# A minibinder for a Corynebacterium feruloyl esterase

The target was a feruloyl esterase from Corynebacterium, possibly a single domain of it.

Target sequence: MHLPKDYSPQQKWPVVLAFHGWKEQAEAIEDYTQLNAAQAIMVYPQGVEGAWAPAPYATTSGAEDVEFVTNIVDSVRATYAVDDSRIHAVGMSNGGGFAVYLSCQIPETFNSVASISAAYYDKIHESCADTGVGRLDIHGTNDPVVSYYGGKRHETGYRSVDEILKRDQVRNGCQPDVEAVRLSSTSLRMRWLGCDSPLVHIRIGGGSHVWPGGTYDHSEELPPGFATDAVLDFFGIPGRPAGTSDSADALN

Starting minibinder: MTYEEIKEKVEEAAEKALEENPDEPPLKLAAKVLASLIESGVIDPNDGKLQRFAFAIILKVLFQ

Structure prediction before any mutation:
Amino acid sequence: MHLPKDYSPQQKWPVVLAFHGWKEQAEAIEDYTQLNAAQAIMVYPQGVEGAWAPAPYATTSGAEDVEFVTNIVDSVRATYAVDDSRIHAVGMSNGGGFAVYLSCQIPETFNSVASISAAYYDKIHESCADTGVGRLDIHGTNDPVVSYYGGKRHETGYRSVDEILKRDQVRNGCQPDVEAVRLSSTSLRMRWLGCDSPLVHIRIGGGSHVWPGGTYDHSEELPPGFATDAVLDFFGIPGRPAGTSDSADALN
Amino acid sequence: MTYEEIKEKVEEAAEKALEENPDEPPLKLAAKVLASLIESGVIDPNDGKLQRFAFAIILKVLFQ
């Protein structure tokens, strides 16, 4: 767990839980995202044997992993000054699918969830609640591990980004209208309009199985911190305090 | 070298790295493998298409 630099119990803080990918430790996603710069209480849960249910390789049940997260949230609420209306989940790959699973199983806990290069195995939406939750999806079109277009891994089907966005449109009560804005030469942000809960997709043209703009993004076509900034903006969470010089240096 | 020859060298490097580092996080290990292939001259540091080709192969091996 990481407290924001200026943590004080005299104000209430947002909470972000960040879920690692398959075969990883919690320290991996903490390192390659740089989310600790956020003005939020950051939590980096560790999945049993480096995985999250209901992925086919997970050794836990969905109920066990949901209970684990509930216990974490309760512990953070009991220990720190939490704004209960601003609890968020984000995940990479297997952890991205798990963030969406949490929004299905315990929608009242989370304001919004974000999924990065996420694996949407069929069971992710099993018994999914109707209550809308804010949704951000970021995925590269050339992901060689988890195809943007869906596929099969470990004898298990997973849904395309398009199929997930169609489910999210219905769940979040969105109108069919989409605002599309180019964020870079390779990235397009699509924002659905008229939603009861927000829905955003960022398509990374040519993007691989990485956290876009993170430590291991070798494309060099996106600025450092690209996905981290998009996630924090979507959650309404400030990054570093205003006036730091690091942002100005990144433009050179 | 042909793309097929490069693919074979990249696969061999990734498989060796996985065998030698079974507990290392896959994305971190993939970055190390790509860096090693660039350092040894198998992958041209100025060829972005080749680097993306190699990285995709490495990821497929490490996530098999």

Every structure and every verdict on binding here came from computational prediction, and none was measured.

## The binder's tail and the start of helix 2

We began with Q64F, at the very end of the binder, where the glutamine only grazed the target's W22 and K23. Predicted binding was weaker. The model could no longer place the binder reliably, and so faint an original contact does little to explain why.

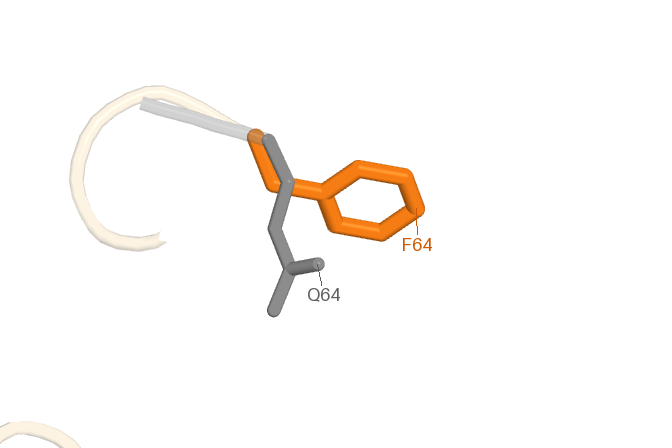
Q64F, with no target residue near enough to draw; in these close-ups the old side chain is gray, the new one orange and the target blue. Dashes in these pictures mark polar contacts in a single prediction; some don't hold up in repeat predictions, and the text doesn't count them.

Round two brought L27P, in the binder's helix 2. The leucine rested against two target tyrosines, Y32 and Y216. Predicted affinity fell, and no dependable binding mode emerged. Proline has less reach than leucine, so it probably could not fill the same space between those rings.

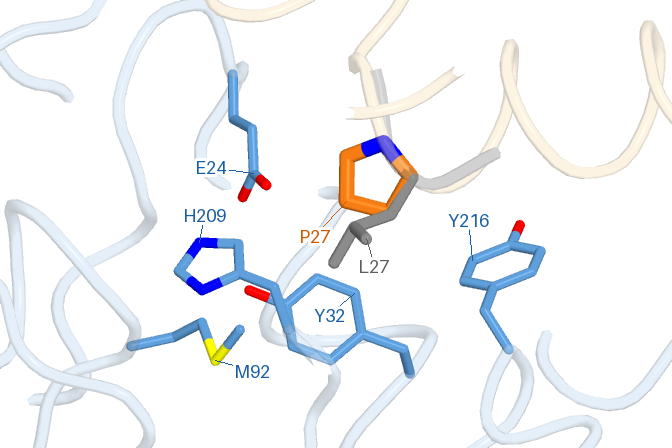
L27P beside the target's E24, Y32, M92, H209 and Y216.

One position earlier came P26R, replacing a proline that lay against the target's K23. This was predicted to weaken binding, and the binder's placement became uncertain. Proline suits the first turn of a helix, and giving up its rigidity may have loosened this corner.

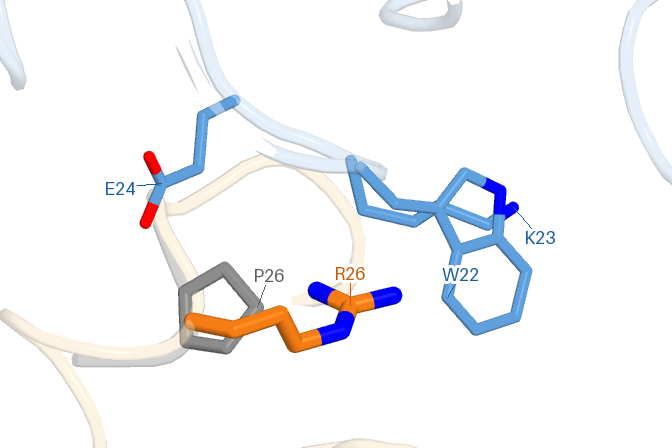
P26R with the target's W22, K23 and E24.

K28E reversed the charge of a helix 2 lysine that leaned on the target's Y216. The variant was inferior by the score, with no trustworthy complex to inspect. Lysine's long carbon chain can lie along an aromatic ring, which the shorter, negative glutamate would presumably do less well.

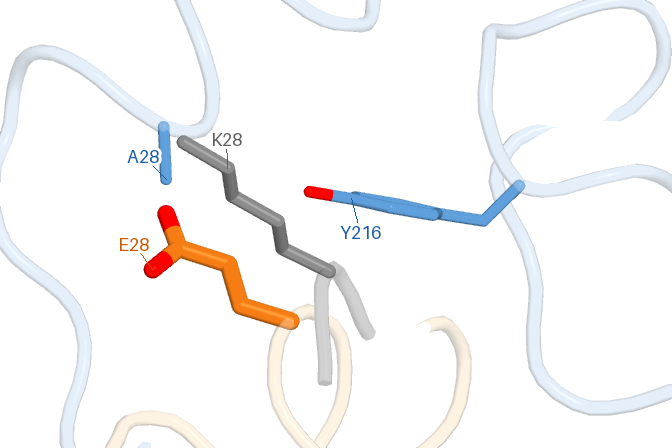
K28E near the target's A28 and Y216.

Round five returned to the proline touching the target's K23, with P26N. Predicted affinity decreased, and again the docking was unresolved. Arginine and asparagine differ in size and charge, so their shared result suggested that losing proline was the problem.

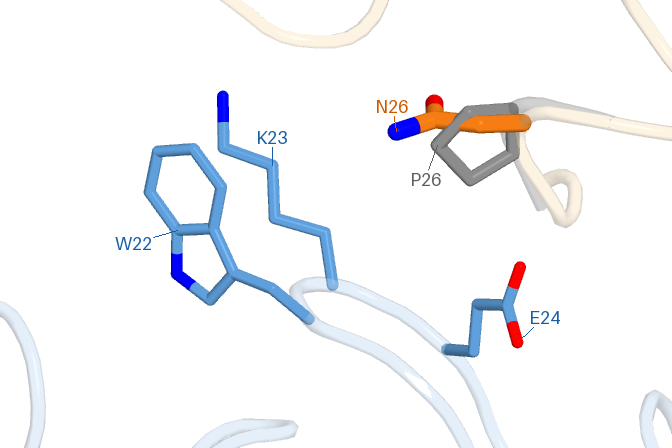
P26N alongside the target's W22, K23 and E24.

## Helix 3 and the target's P144 loop

Over in the binder's helix 3, L59M changed a leucine that sat on the target's P144. Predicted binding weakened, and the model settled on no clear arrangement. Methionine is hydrophobic too, but a branched, less flexible leucine may make a better seat for a proline ring.

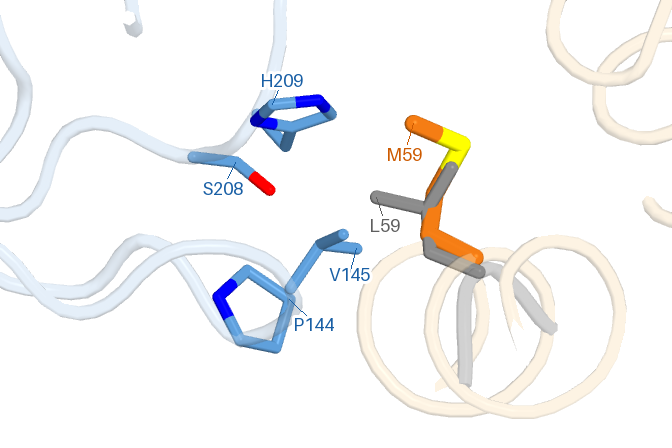
L59M with the target's P144, V145, S208 and H209.

What about A56F, a turn earlier, where a small alanine touched that same P144? Predicted affinity dropped. There was no reliable structure to read, but a phenyl ring could well have crowded a place where only a methyl group had been.

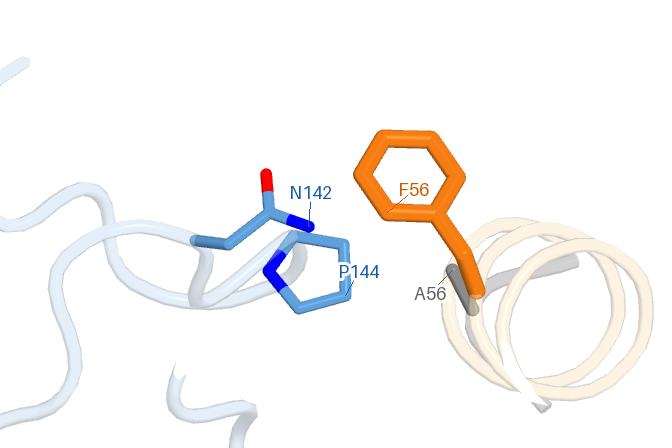
A56F next to the target's N142 and P144.

## Where the loop meets helix 2

In round eight, L27M revisited the binder leucine against the target's Y32 and Y216. It too was predicted to weaken binding, and left the complex poorly defined. With both proline and methionine falling short, leucine's particular shape seemed to matter.

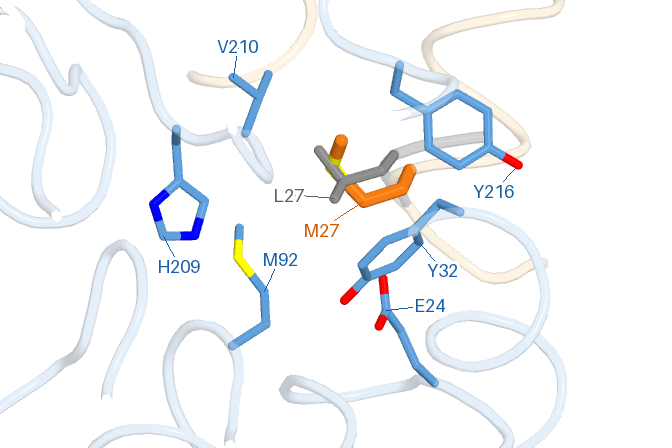
L27M among the target's E24, Y32, M92, H209, V210 and Y216.

Then came P25S, in the binder loop just before helix 2, where the proline contacted the target's A28. Predicted affinity rose sharply, and this became the best design so far. The serine nestled against the target's E24 and hydrogen-bonded to it. Elsewhere, the binder's L27 reached the target's M92, and its F55 reached S208.

Serine offers hydrogen-bond donors that proline lacks, and it often caps the start of a helix. Either property might have helped the binder settle. Notice, too, that every earlier mutation had left the docking uncertain, so the starting design may simply have been fragile, and those results deserve some caution.

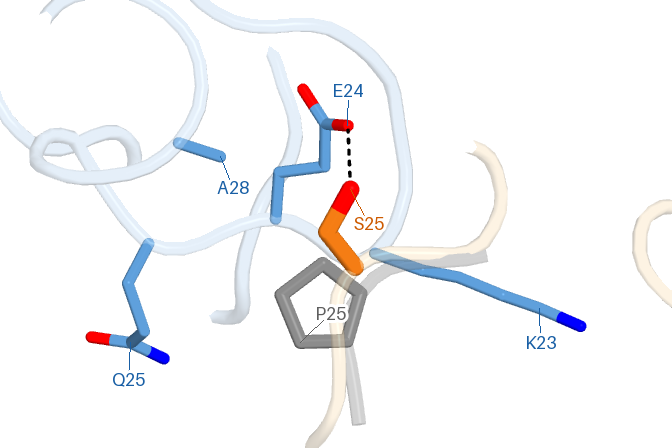
P25S with the target's K23, E24, Q25 and A28.

## Around the target's K23 and R153

With S25 carried forward, round ten tested L62K in helix 3. The leucine's backbone had been hydrogen-bonded to the target's K23. Predicted binding was far weaker. The binder took up a different position, in which the lysine had no consistent partner on the target. A positive charge near K23 may have been repelled, or the leucine may have been needed to hold the helix in place.

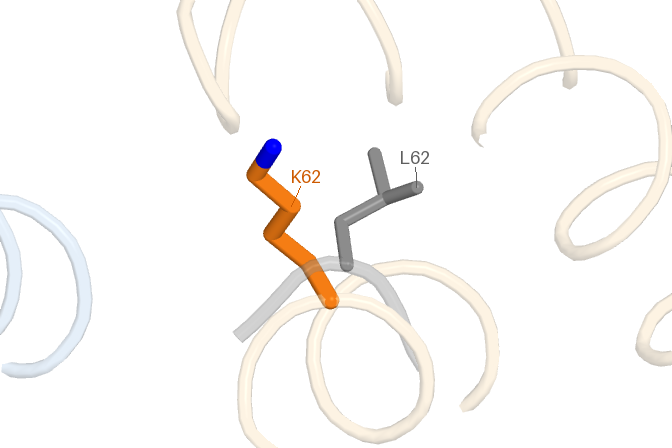
L62K, with the old binder overlaid on the new pose and no target residue close enough to show.

Next, P26L put a hydrophobic side chain in place of the proline against the target's K23. Predicted affinity decreased. Leucine still touched K23, but the backbone hydrogen bond from the binder's L62 to that lysine disappeared, as did the contact between binder F55 and target S208. The proline apparently helped position more than its own side chain.

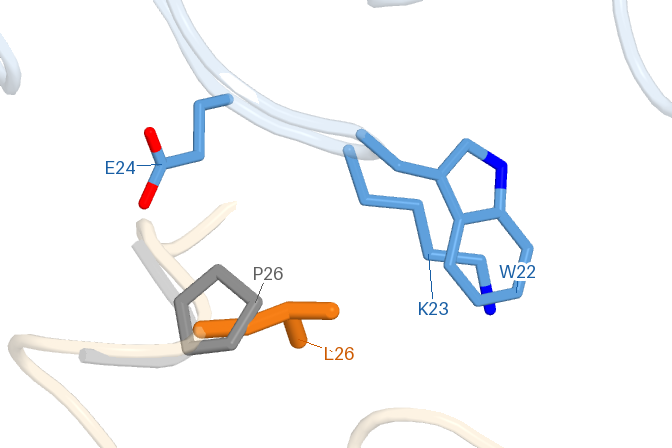
P26L beside the target's W22, K23 and E24.

Round twelve added a hydroxyl with F63Y, at the end of helix 3. The phenylalanine lay against the target's W22, V145 and H209, while its backbone hydrogen-bonded to R153. Predicted binding was stronger, and Y63 joined S25 in the best design so far. Tyrosine kept the V145, H209 and R153 interactions, though not the one with W22. Its hydroxyl may suit these partly polar surroundings, but no new contact accounted for the gain.

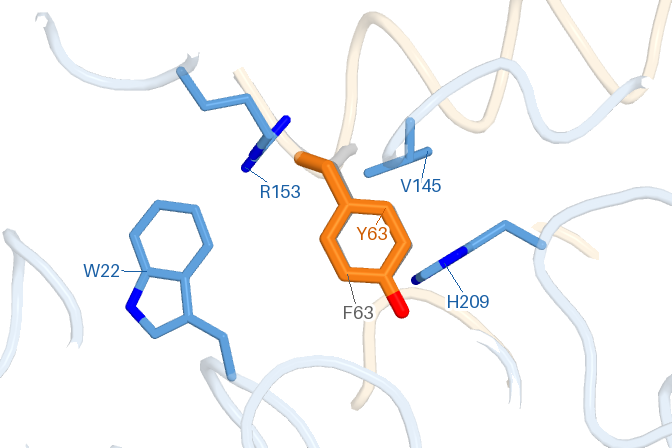
F63Y with the target's W22, V145, R153 and H209.

Y63E then exchanged that ring, with its contacts to the target's V145, H209 and R153, for an acid. Predicted affinity fell steeply. The binder docked differently, and the glutamate touched and hydrogen-bonded to the target's S75, outside the original site. We might have expected an acid to pair with R153, but the ring's packing was evidently worth more.

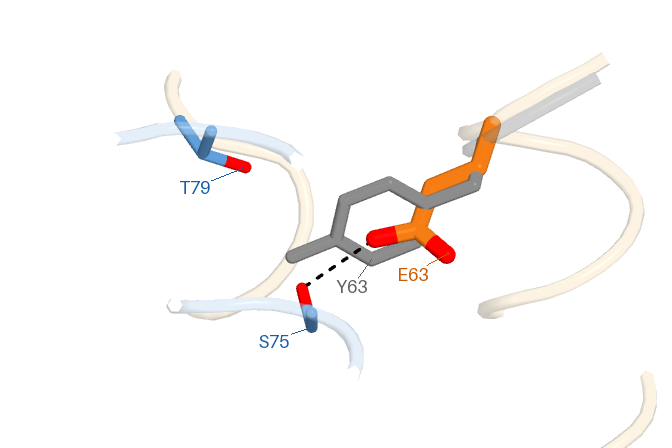
Y63E near the target's S75 and T79, with the old binder overlaid on the new pose.

## Along helix 2 and back to the tail

In round fourteen, A31S altered a helix 2 alanine that touched the target's Y216. The variant was superior by the score, so the best design so far now held S25, S31 and Y63. Serine stayed against Y216 and also met the target's H218, forming a hydrogen bond with it. The likely advantage was a polar partner for the histidine with very little added bulk.

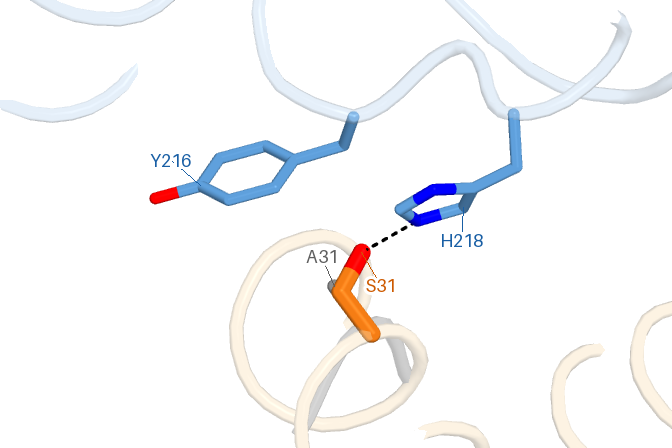
A31S with the target's Y216 and H218.

P26L came up again on this new background, once more replacing the proline at the target's K23. Predicted affinity fell. As before, leucine kept the local contact while the binder's L62 lost its backbone hydrogen bond to K23. The repetition supported the idea that P26 sets the geometry around that lysine.

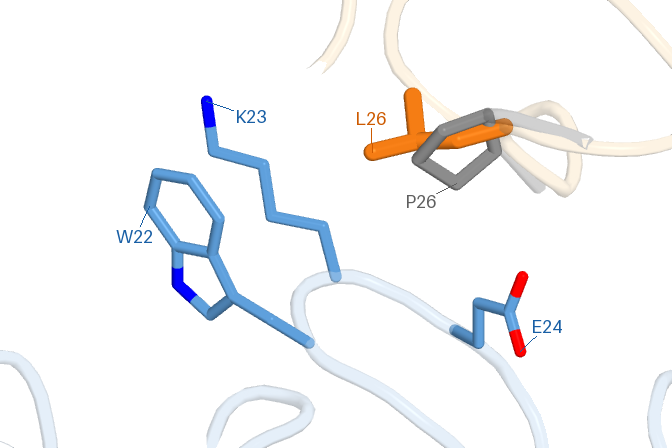
P26L on the newer design, beside the target's W22, K23 and E24.

At the binder's tail, Q64R replaced a glutamine that just brushed the target's W22, K23 and H154. Predicted binding was essentially unchanged, and the glutamine stayed. Arginine skimmed the same residues, suggesting that this position contributes little directly, although phenylalanine had been unfavorable in the starting design.

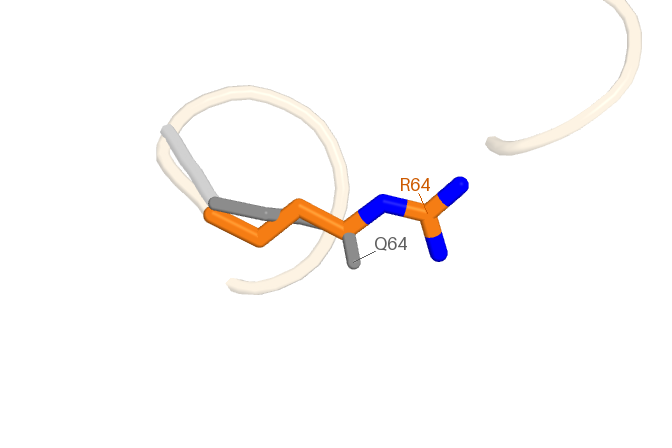
Q64R, with no target residue within drawing distance.

Round seventeen was Y63K, at the tyrosine that rested on the target's V145 and H209 and bonded to R153 through its backbone. Predicted affinity decreased greatly, and the model found no convincing placement. Nearby positive residues may have repelled the lysine, but since glutamate also fared badly, the missing aromatic ring is the simpler explanation.

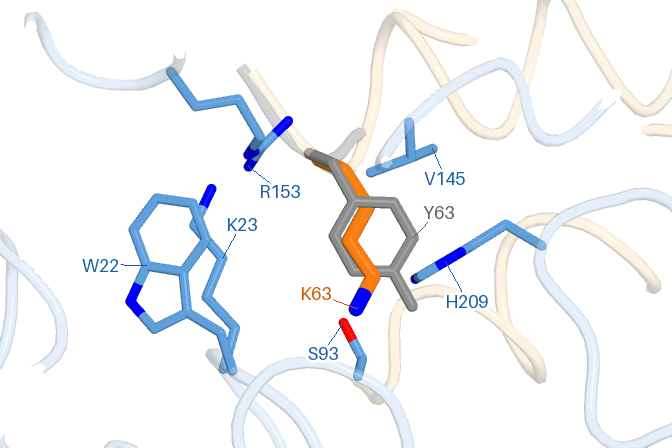
Y63K among the target's W22, K23, S93, V145, R153 and H209.

## The interface as a whole

The best design overall combined P25S+A31S+F63Y. Its predicted binding was far stronger than that of the starting design, and its interface was modelled with confidence.

Final minibinder: MTYEEIKEKVEEAAEKALEENPDESPLKLASKVLASLIESGVIDPNDGKLQRFAFAIILKVLYQ

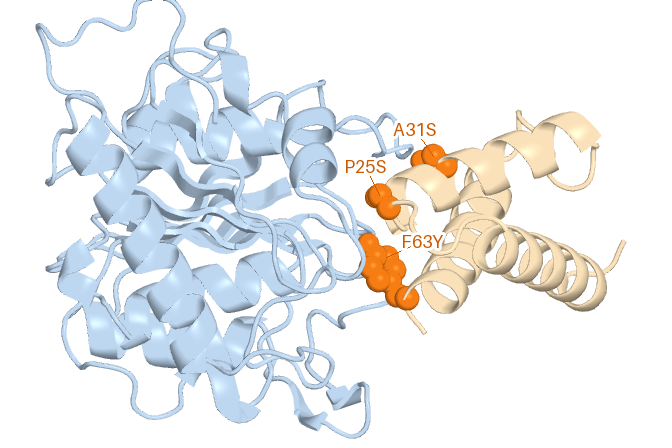
The final complex, with the target in pale blue, the binder in pale orange and the side chains that differ from the start as orange spheres.

So what does this target want? Along helix 2 and its preceding loop, the predictions favor small hydrogen-bonding side chains at binder positions 25 and 31, serine in both cases, facing the target's E24 and H218. Between them, they favor proline at 26 against K23, leucine at 27 against Y32 and Y216, and lysine over glutamate at 28 against Y216.

On helix 3, they favor a small alanine at 56 and leucine at 59 over the target's P144, and leucine at 62, with its backbone bonded to K23. Position 63 does best with an aromatic ring, preferably tyrosine, against V145 and H209, with its backbone bonded to R153.

Other contacts in the final model were never tested by mutation: binder L34 with target H218, F55 with V210 and H218, K60 with P144, and a salt bridge from R52 to E221.

The predictions argue most strongly against lysine at 62 and either charge at 63, and consistently against replacing P26. More tentatively, they discourage phenylalanine at 56 or 64, proline at 27, and methionine in place of the leucines at 27 and 59.